# A minibinder for a thioredoxin-dependent peroxiredoxin

The target is a thioredoxin-dependent peroxiredoxin from Mucoromycotina.

Target sequence: MTSIPTSETQRRIPNGTLQHVPYDPNEDLKACPIPQPYKIHEQLKGKKAVIFGIPGPFTPGCSNTHVPGFLTSRDALQAKGISEVVCLSVTDGFVMNAFGKVSDAKDKIIMAGDGSAEYCKALGLDQDLTKNGMGIRSKRFAIVVDDLVVKYIGVEQQRGVTVSGAEAVLAKL

Starting binder sequence: SKMTLEDQMIRQQKEGFMRQMREVENADDGLSEAEKARRKAEIIARYRRIMPADEFEEMMRRYRRQ

In silico complex, binder last:
């Protein structure tokens, strides 16, 4: 029987800065507010959070399955202590803000851009989709953190939402 | 003997490192050897900053044996 792990032995998620537009319920659909930094360690310290990655906003798997799954499960996630849900994609914060409006994310999901792909690369979760006309993108994944300590990581090896979906995350909480 | 939650993140980073290095080495976009070396050094520097030193050094030893 192994001993119970301590926080000192558990890996913290790397720090990094994404770009997002804070939710404003009065924002016009066509407005393009300037994205602000979302600093991973500063924003998530002391919180239990999900960070999930999508290969591209406005794509079928992301728009029809992955994001809606987290939206539908948002209350269940909250009931299990999740206070932040962050959707990450390799694109800019303007595109992610527009995607959040179309997806009806509101204040339920923070839509964040990793435009340089530097954060995805630091996680080891980048992929090259240049042959698909998309350039460098993230893999499809979900990470659960508790005060920055990684508690779960699910990375899709095949097309589809399985280990990175809200159901898989809830099963680990 | 079994992988912990901490090992999952480190394993993902090691897999990402190896893949990123191979992508530079196998690039067919006309890069010189000097440019490939510069890009590989950037990848190495990133992982040195974000990984525990013992894990980073073990990863580098494994990479160099390939």
């Amino acid at each position: 029987m192994t001993s119970i792990p301590t926080s000192e032995t558990q890996r913290r998620i790397p720090n990094g800065t994404l770009q997002h537009v804070p939710y404003d319920p009065n924002e016009d659909l066509k407005a393009c507010p300037i994205p602000q930094p979302y600093k991973i360690h500063e924003q998530l310290k002391g919180k239990k959070a999900v960070i999930f990655g999508i290969p591209g906003p406005f794509t079928p798997g992301c728009s029809n399955t992955h994001v809606p799954g987290f939206l539908t499960s948002r209350d269940a996630l909250q009931a299990k202590g999740i206070s932040e849900v962050v959707c990450l994609s390799v694109t800019d914060g303007f595109v992610m803000n527009a995607f959040g409006k179309v997806s009806d994310a509101k204040d339920k999901i923070i839509m964040a851009g990793d435009g340089s792909a530097e954060y995805c690369k630091a996680l080891g979760l980048d992929q090259d989709l240049t042959k698909n006309g998309m350039g460098i993108r993230s893999k499809r994944f979900a990470i659960v953190v508790d005060d920055l300590v990684v508690k779960y990581i699910g990375v899709e090896q095949q097309r589809g939402v399985t280990v990175s979906g809200a159901e898989a995350v809830l099963a680990k909480l | 003997s079994k992988m912990t939650l901490e090992d999952q993140m480190i394993r993902q980073q090691k897999e990402g490192f190896m893949r990123q290095m191979r992508e530079v080495e196998n690039a067919d976009d006309g890069l010189s050897e000097a440019e490939k070396a510069r890009r590989k050094a950037e990848i190495i520097a990133r992982y040195r900053r974000i990984m525990p030193a013992d894990e980073f050094e073990e990863m580098m030893r494994r990479y160099r044996r390939q």

None of these binders has been made or assayed; their structures and binding effects are all computed.

## Helix 1 and its neighbors

Round 1 makes the replacement Q8L in helix 1, where the binder's Gln8 rests against target Ile153. Predicted affinity is essentially unchanged, and the starting design stays. Leu8 reaches target Val150, Tyr152 and Ile153, while binder Met9 takes over from Gln12 in touching Ile153. The gains and losses along this target strand may roughly cancel.

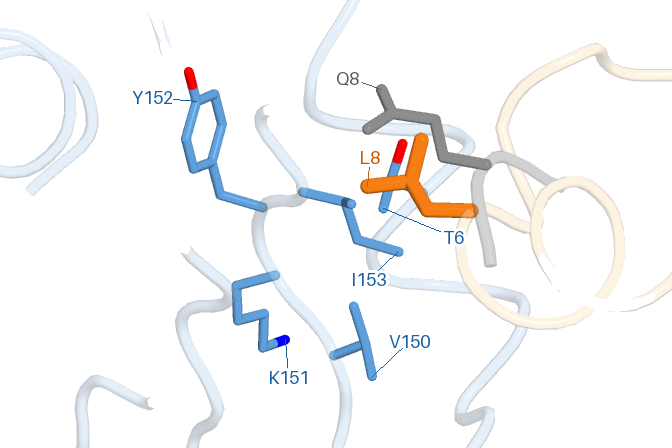
Q8L beside target Val150, Tyr152 and Ile153, with the old side chain gray, the new one orange and target residues blue. Only one of the repeated predictions is pictured each time, with dashes for its possible hydrogen bonds; only those that persist from model to model count as bonds in the text.

Round 2 combines L5R and Q20H in helix 1. Binder Leu5 lies against target Lys151, and Gln20 hydrogen-bonds to the target's Asp126 and Lys121 backbone. The pair is predicted to weaken binding and is dropped. The variant cannot be placed reliably on the target. Histidine may be unable to reproduce glutamine's hydrogen bonds, but neither replacement is tested alone.

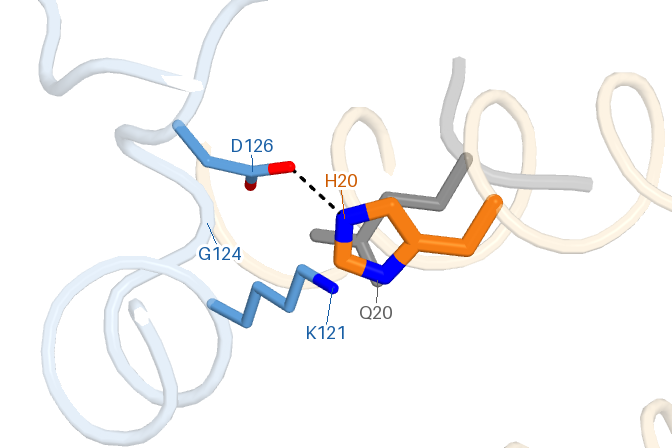
Q20H near target Lys121, Gly124 and Asp126.

Round 3 tries L5R, E6P, E23D and P52R. In helix 1, Leu5 touches target Lys151, Glu6 touches target Gln10 and Arg11, and Glu23 sits near the similarly charged target Asp126. The binder's loop residue Pro52 also meets Arg11. The calculation shows no clear preference, so the starting design stays. The binder shifts, with Arg5 grazing target Val150 and Pro6 remaining against Arg11. Asp23 loses the like-charge pairing, but Arg52 creates another with target Arg11, perhaps trading one repulsion for another.

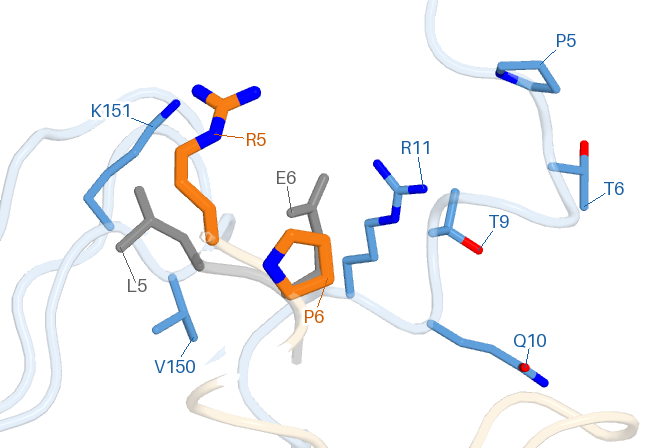
E6P and L5R near target Gln10, Arg11, Val150 and Lys151.

Round 4 tests E6D, shortening the binder side chain that lies against target Gln10 and Arg11. It is expected neither to help nor to hurt, and is not kept. Asp6 only brushes target Ser7 and Gln10, suggesting that the glutamate's packing contributes little.

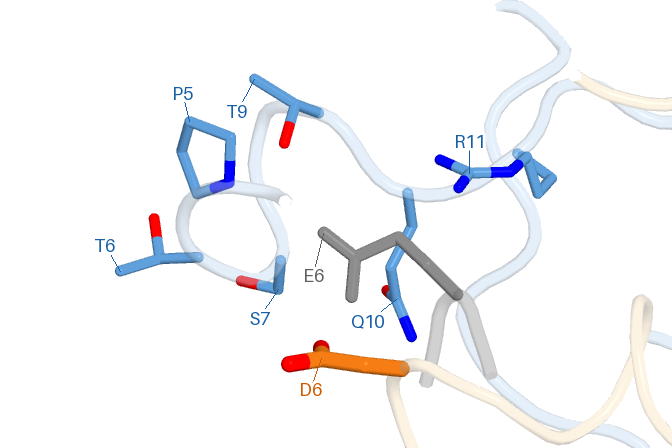
E6D near target Ser7, Gln10 and Arg11.

Round 5 combines E6N, M9L, Q12Y and R46E. Binder Glu6 touches target Gln10 and Arg11, and Met9 touches target Leu123 and Val150. Gln12 hydrogen-bonds to the target's Gly124 backbone and meets its Leu125 and Ile153, while Arg46 of helix 2 forms a salt bridge with target Glu118. Predicted affinity stays about level, and the set is left behind. Asn6 bonds to the target's Ser7 backbone, Leu9 meets target Arg11 and Ile153, and Tyr12 covers target Leu125 and Val155. These contacts may offset the loss of the salt bridge and of binder Gln20's hydrogen bonds.

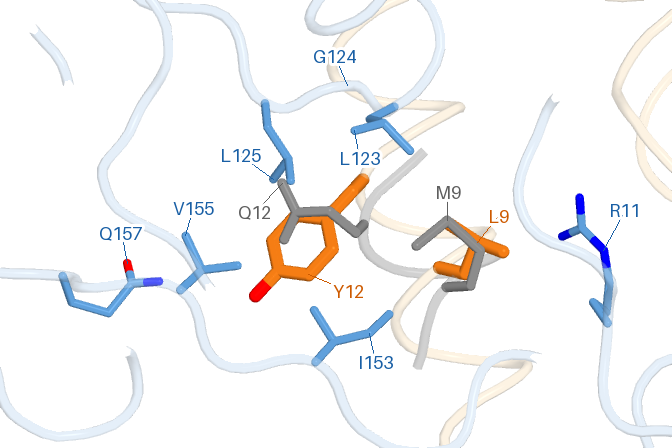
Q12Y and M9L near target Arg11, Leu125, Ile153 and Val155.

Round 6 makes Q12K alone, replacing the glutamine that bonds to the target's Gly124 backbone and lies on its Leu125 and Ile153. The replacement is disfavored by the calculation and is discarded. No dependable bound structure emerges. A positive charge plausibly suits this hydrophobic patch poorly, especially with target Lys139 nearby.

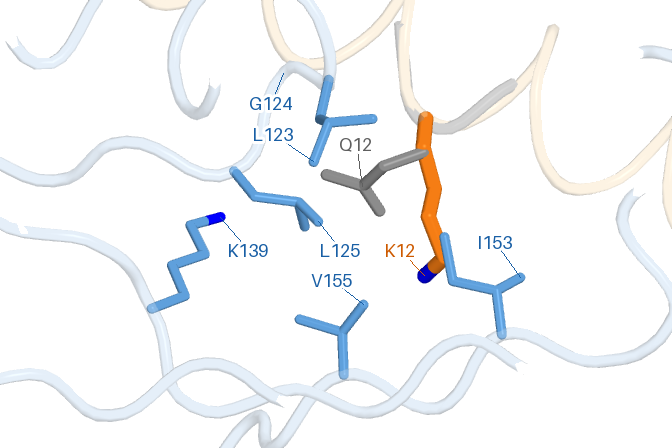
Q12K, laid onto the earlier design's pose, near target Leu125, Lys139 and Ile153.

## Helix 2 and the surrounding contacts

Round 7 makes R46A in helix 2. Binder Arg46 pairs with target Glu118 and lies along target Lys121 and Ala122, despite sharing the lysine's charge. Predicted affinity decreases, so arginine stays. The variant's placement is uncertain, but alanine can supply neither the salt bridge nor the same reach. Since glutamate is tolerated here in round 5, other changes can apparently compensate for losing arginine.

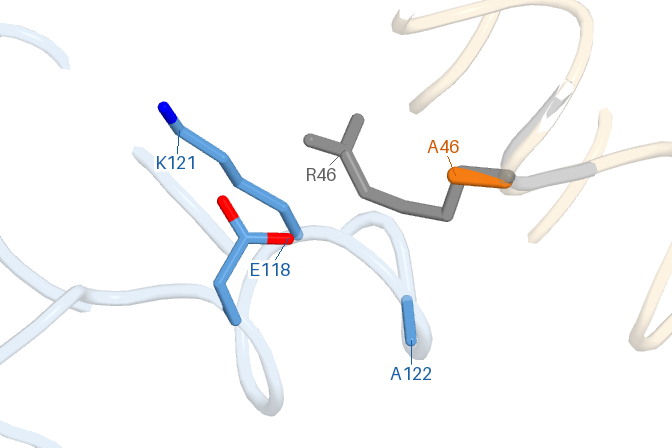
R46A, laid onto the earlier design's pose, near target Glu118, Lys121 and Ala122.

Round 8 brings together E6Q, Q13Y, I50W and P52W. Binder Glu6 and Pro52 both touch target Arg11. Gln13 of helix 1 bonds to the backbone of target Ala122, the residue against which Ile50 of helix 2 rests. The combination is expected to hurt and is set aside. It yields no trustworthy bound arrangement. Three new aromatic rings may crowd the interface, though none can be blamed individually.

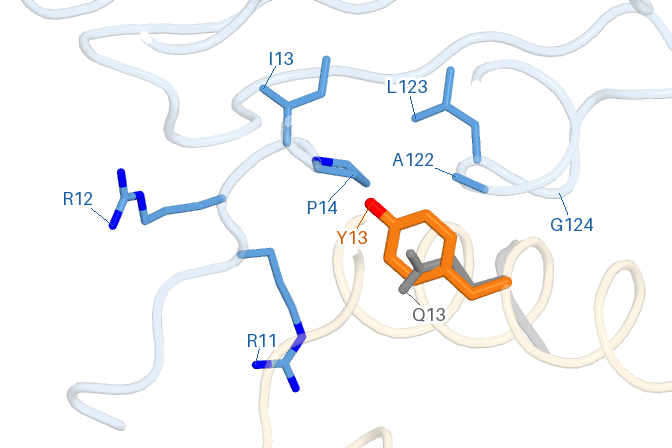
Q13Y near target Pro14, Ala122 and Leu123.

Round 9 pairs R19H with M51Y. Arg19 in helix 1 forms a salt bridge with target Asp126 and bonds to the target backbone at Gly124 and Asp126; the binder's loop residue Met51 has no consistent partner. The pair is predicted to weaken binding and is dropped. The new contacts cannot be assigned. Shorter, mostly neutral histidine probably cannot sustain arginine's network, although Tyr51 may contribute too.

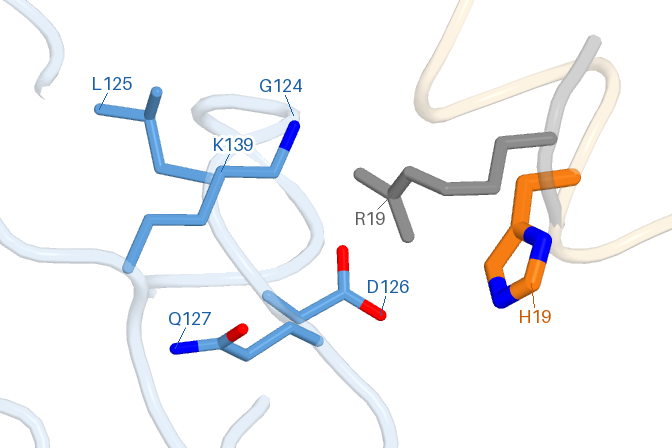
R19H near target Gly124, Asp126 and Lys139.

Round 10 tries E6T at the helix 1 position touching target Gln10 and Arg11. Predicted affinity hardly moves, leaving the starting sequence as the best design so far. Thr6 keeps the Arg11 contact and bonds to the backbone of target Thr9. Such a bond may gain little because it replaces one with water.

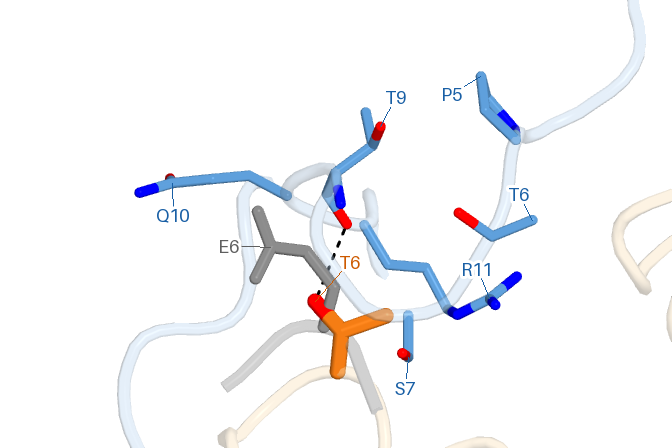
E6T near target Thr9, Gln10 and Arg11.

Round 11 makes I50M in helix 2, where Ile50 rests on target Ala122. Predicted affinity increases greatly, and this becomes the best design so far. Met50 touches target Pro14 as well as Ala122. Elsewhere, binder Tyr47 gains contact with Ala122, Met9 replaces Gln12 against target Ile153, and Gln12 bonds to the target's Leu123 backbone. Flexible methionine may fit this nonpolar spot more easily than isoleucine, letting both helices settle.

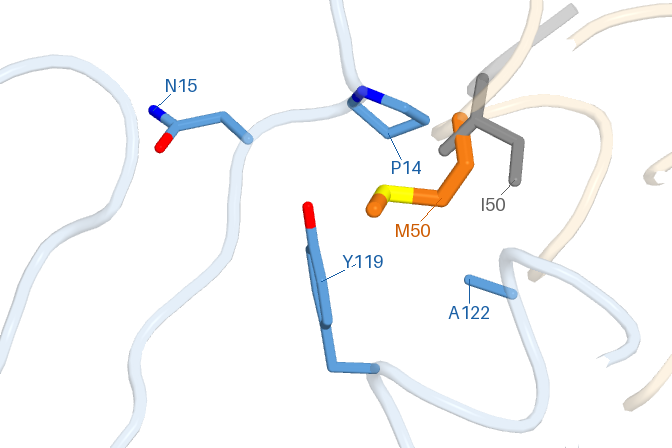
I50M near target Pro14, Tyr119 and Ala122.

Round 12 applies Y47M and M50V to that design. In helix 2, Tyr47 bonds to the target's Lys121 backbone and touches its Ala122, while Met50 spans target Pro14 and Ala122. The pair is favored by the calculation and is carried forward. Val50 keeps both contacts, Met47 touches Ala122 without the hydrogen bond, and binder Gln20 regains packing against target Asp126 that was lost in round 11. Fit therefore seems to matter more than length at position 50, though the two effects cannot be separated.

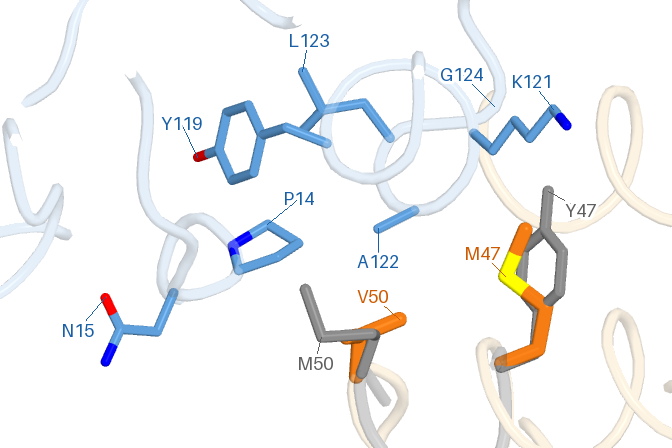
M50V and Y47M near target Pro14, Lys121 and Ala122.

Round 13 combines L5M, M9R, Q20S and R46A. Binder Leu5 now lacks a regular partner, Met9 touches target Leu123 and Ile153, Gln20 bonds to target Lys121 and Asp126, and Arg46 pairs with target Glu118. The set is predicted to weaken binding severely and is discarded. No reliable complex is obtained. Likely costs include a charge on a hydrophobic surface, a serine too short for glutamine's bonds, and R46A, already disfavored alone.

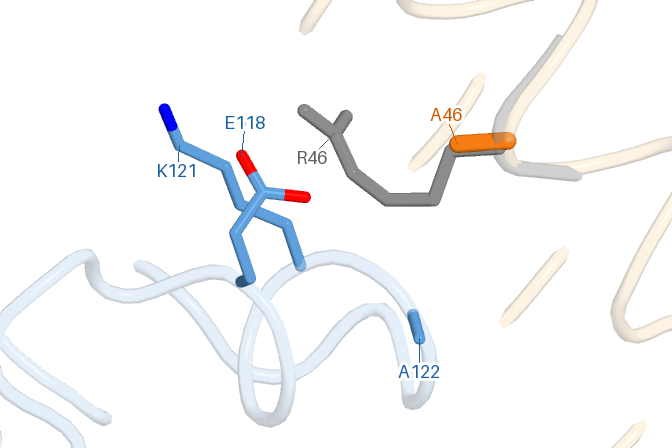
R46A, laid onto the earlier design's pose, beside target Glu118, Lys121 and Ala122.

## The start of helix 1 and the target's strand

Round 14 makes D7E at a helix 1 position with no lasting target contact. The calculation is indifferent, and Asp7 stays. Glu7 finds no steady partner either, as seems reasonable for a conservative replacement outside the contact surface.

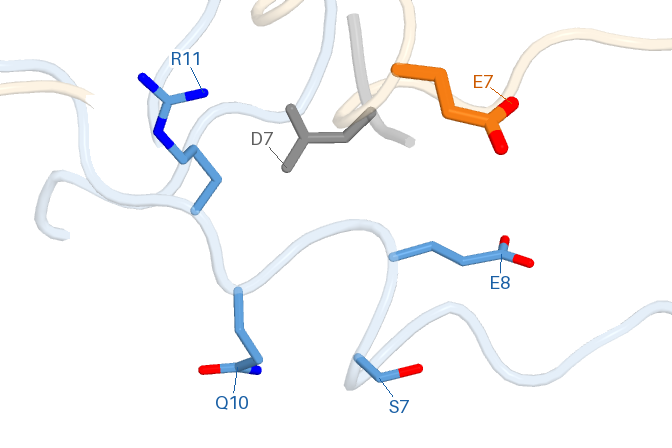
D7E with target Ser7, Glu8, Gln10 and Arg11.

Round 15 tests Q8F, where binder Gln8 now only skims target Tyr152 and Ile153. It is predicted to strengthen binding and joins the best design so far. Phe8 lies on target Ile153 and Val155, and binder Leu5 gains target Tyr152, although Met9 and Met47 lose some packing. The ring may help by reaching Val155, which leucine does not do in round 1, albeit in a different background.

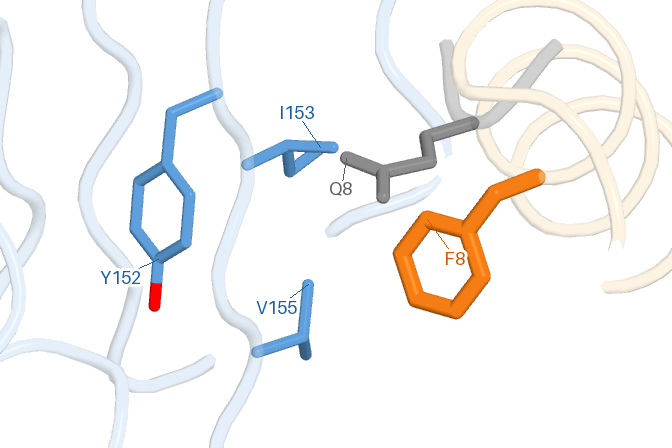
Q8F near target Tyr152, Ile153 and Val155.

Round 16 makes L5S, Q13S, E23R and V50A. Binder Leu5 touches target Lys151 and Tyr152, and Gln13 bonds to the target's Ala122 backbone and touches its Leu123. Glu23 faces target Asp126 and Asp128, while Val50 meets target Pro14 and Ala122. Predicted affinity decreases sharply, and nothing is kept. Yet Ser5 and Ser13 bond to the target backbone at Lys151 and Leu123, Arg23 forms salt bridges with both aspartates, and Ala50 keeps valine's partners. These contacts do not explain the result, though three smaller side chains may bury less surface.

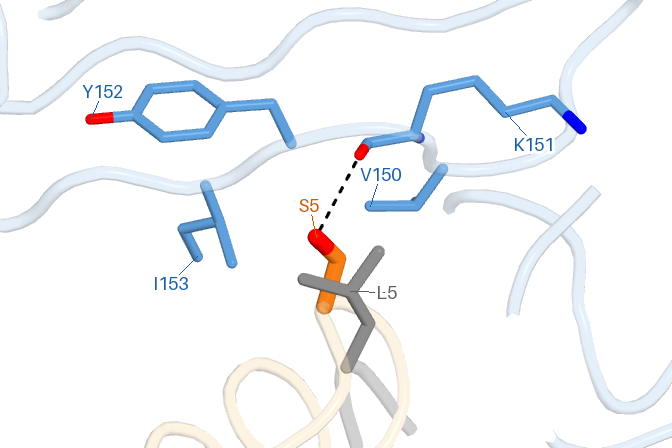
L5S near target Val150, Lys151 and Tyr152.

Round 17 combines L5A, F8Q, Q12Y and P52Y. Binder Leu5 touches target Lys151 and Tyr152, Phe8 covers target Ile153 and Val155, Gln12 meets target Leu125, and Pro52 now has no stable contact. The set is expected to help, and all four replacements are carried forward. The binder shifts, setting Ala5 against target Val150 through Tyr152 and Gln8 against Ile153. Tyr12 covers target Leu125, Ile153 and Val155, perhaps taking over the role of Phe8. Tyr52 touches target Ile4 and Arg11 and bonds to the target backbone at Gln10 and Arg12. Either tyrosine could contribute, but neither is isolated.

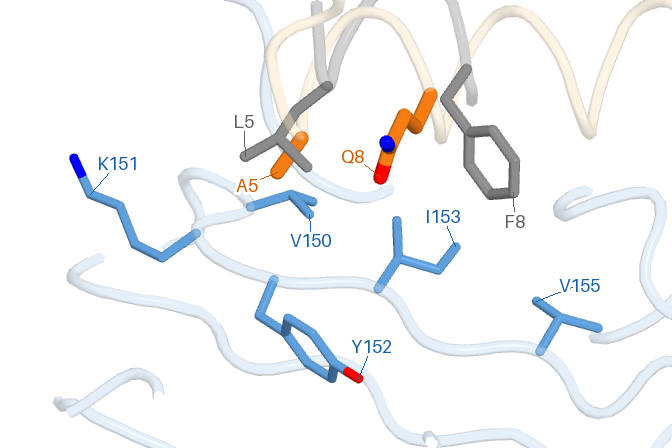
L5A and F8Q along target Val150 to Ile153 and Val155.

## The end of helix 2 and the target's amino terminus

Round 18 makes R48M and R49K in helix 2. Arg48 has a backbone hydrogen bond with target Ser3, and Arg49 lightly contacts target Ile4 and Glu118. Predicted affinity is about the same, so both arginines remain. Met48 keeps the bond and leans on Ser3, while Lys49 reaches target Met1. Side-chain identity may matter little where the backbone makes the link.

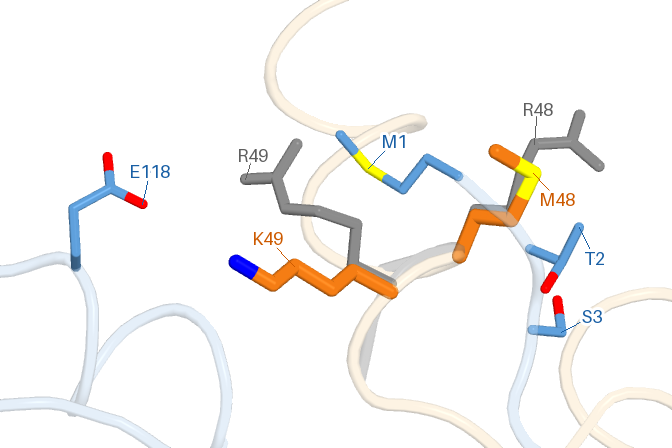
R48M and R49K near target Met1, Ser3 and Glu118.

Round 19 tries Y12V, R19A, R48S and V50W. Binder Tyr12 covers target Leu125, Ile153 and Val155, Arg19 bonds to target Gly124 and Asp126, Arg48 links to target Ser3, and Val50 touches target Ala122. The set is strongly disfavored by the calculation and is dropped. In the shifted complex, Val12 misses Val155, Ala19 and Ser48 lose steady contact, and Trp50 spreads over target Pro14, Asn15 and Ala122. The lost bonds and packing probably outweigh anything tryptophan adds, and its bulk may itself displace the binder.

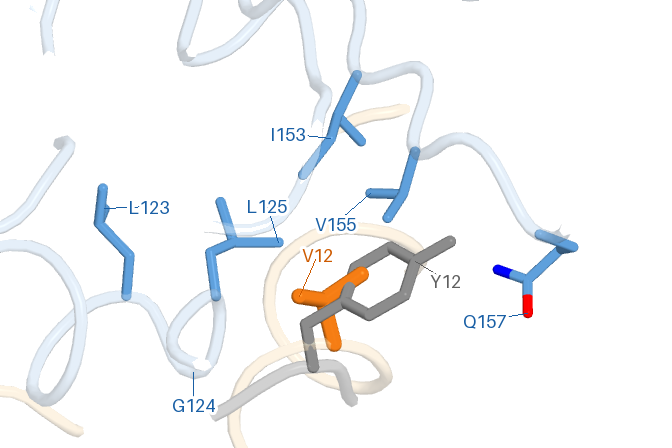
Y12V near target Leu125, Ile153 and Val155.

## The whole interface

The best design overall comes from round 17. It differs from the start by L5A, Q12Y, Y47M, I50V and P52Y, is predicted to bind far more strongly, and has a confidently modelled interface.

Final binder sequence: SKMTAEDQMIRYQKEGFMRQMREVENADDGLSEAEKARRKAEIIARMRRVMYADEFEEMMRRYRRQ

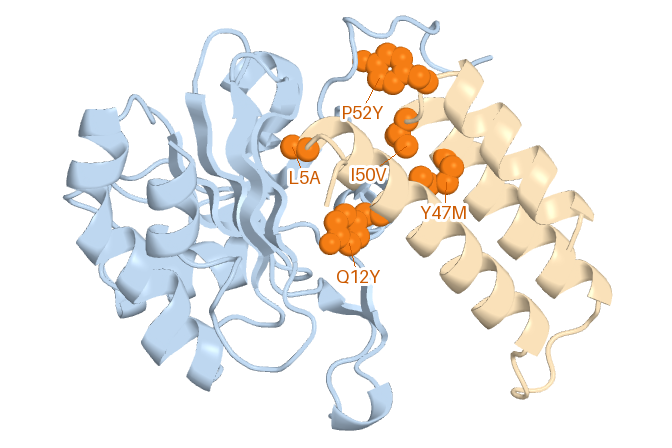
The final complex, with the target pale blue, the binder pale orange and side chains that differ from the start as orange spheres.

The predictions favor a binder whose first helix covers the target's hydrophobic surface at Leu123, Leu125, Val150, Ile153 and Val155. That suggests nonpolar side chains at binder positions 5 and 9, and an aromatic ring at 8 or 12 that reaches Val155. Beside this patch, they favor keeping long polar side chains: binder Gln13, Arg19 and Gln20 bond to the target backbone between Lys121 and Asp126, while Arg19 and Arg46 pair with target Asp126 and Glu118.

Against target Ala122, the preferred combination is binder Met47 with Val50, and methionine also suits position 50. In the best model, binder Tyr52 lies along the target's amino-terminal segment, supported by backbone bonds from Met51 and Ala53 to target Ile4 and by salt bridges from Asp54 and Glu55 to target Arg11. Binder position 6 accepts varied residues, and the few changes at 7 and 49 make little difference.

The predictions argue against lysine at binder position 12 and alanine at 46. With less certainty, because the evidence comes from combined replacements, they also disfavor arginine at 9, tryptophan or alanine at 50, and shorter side chains at 13, 19 and 20.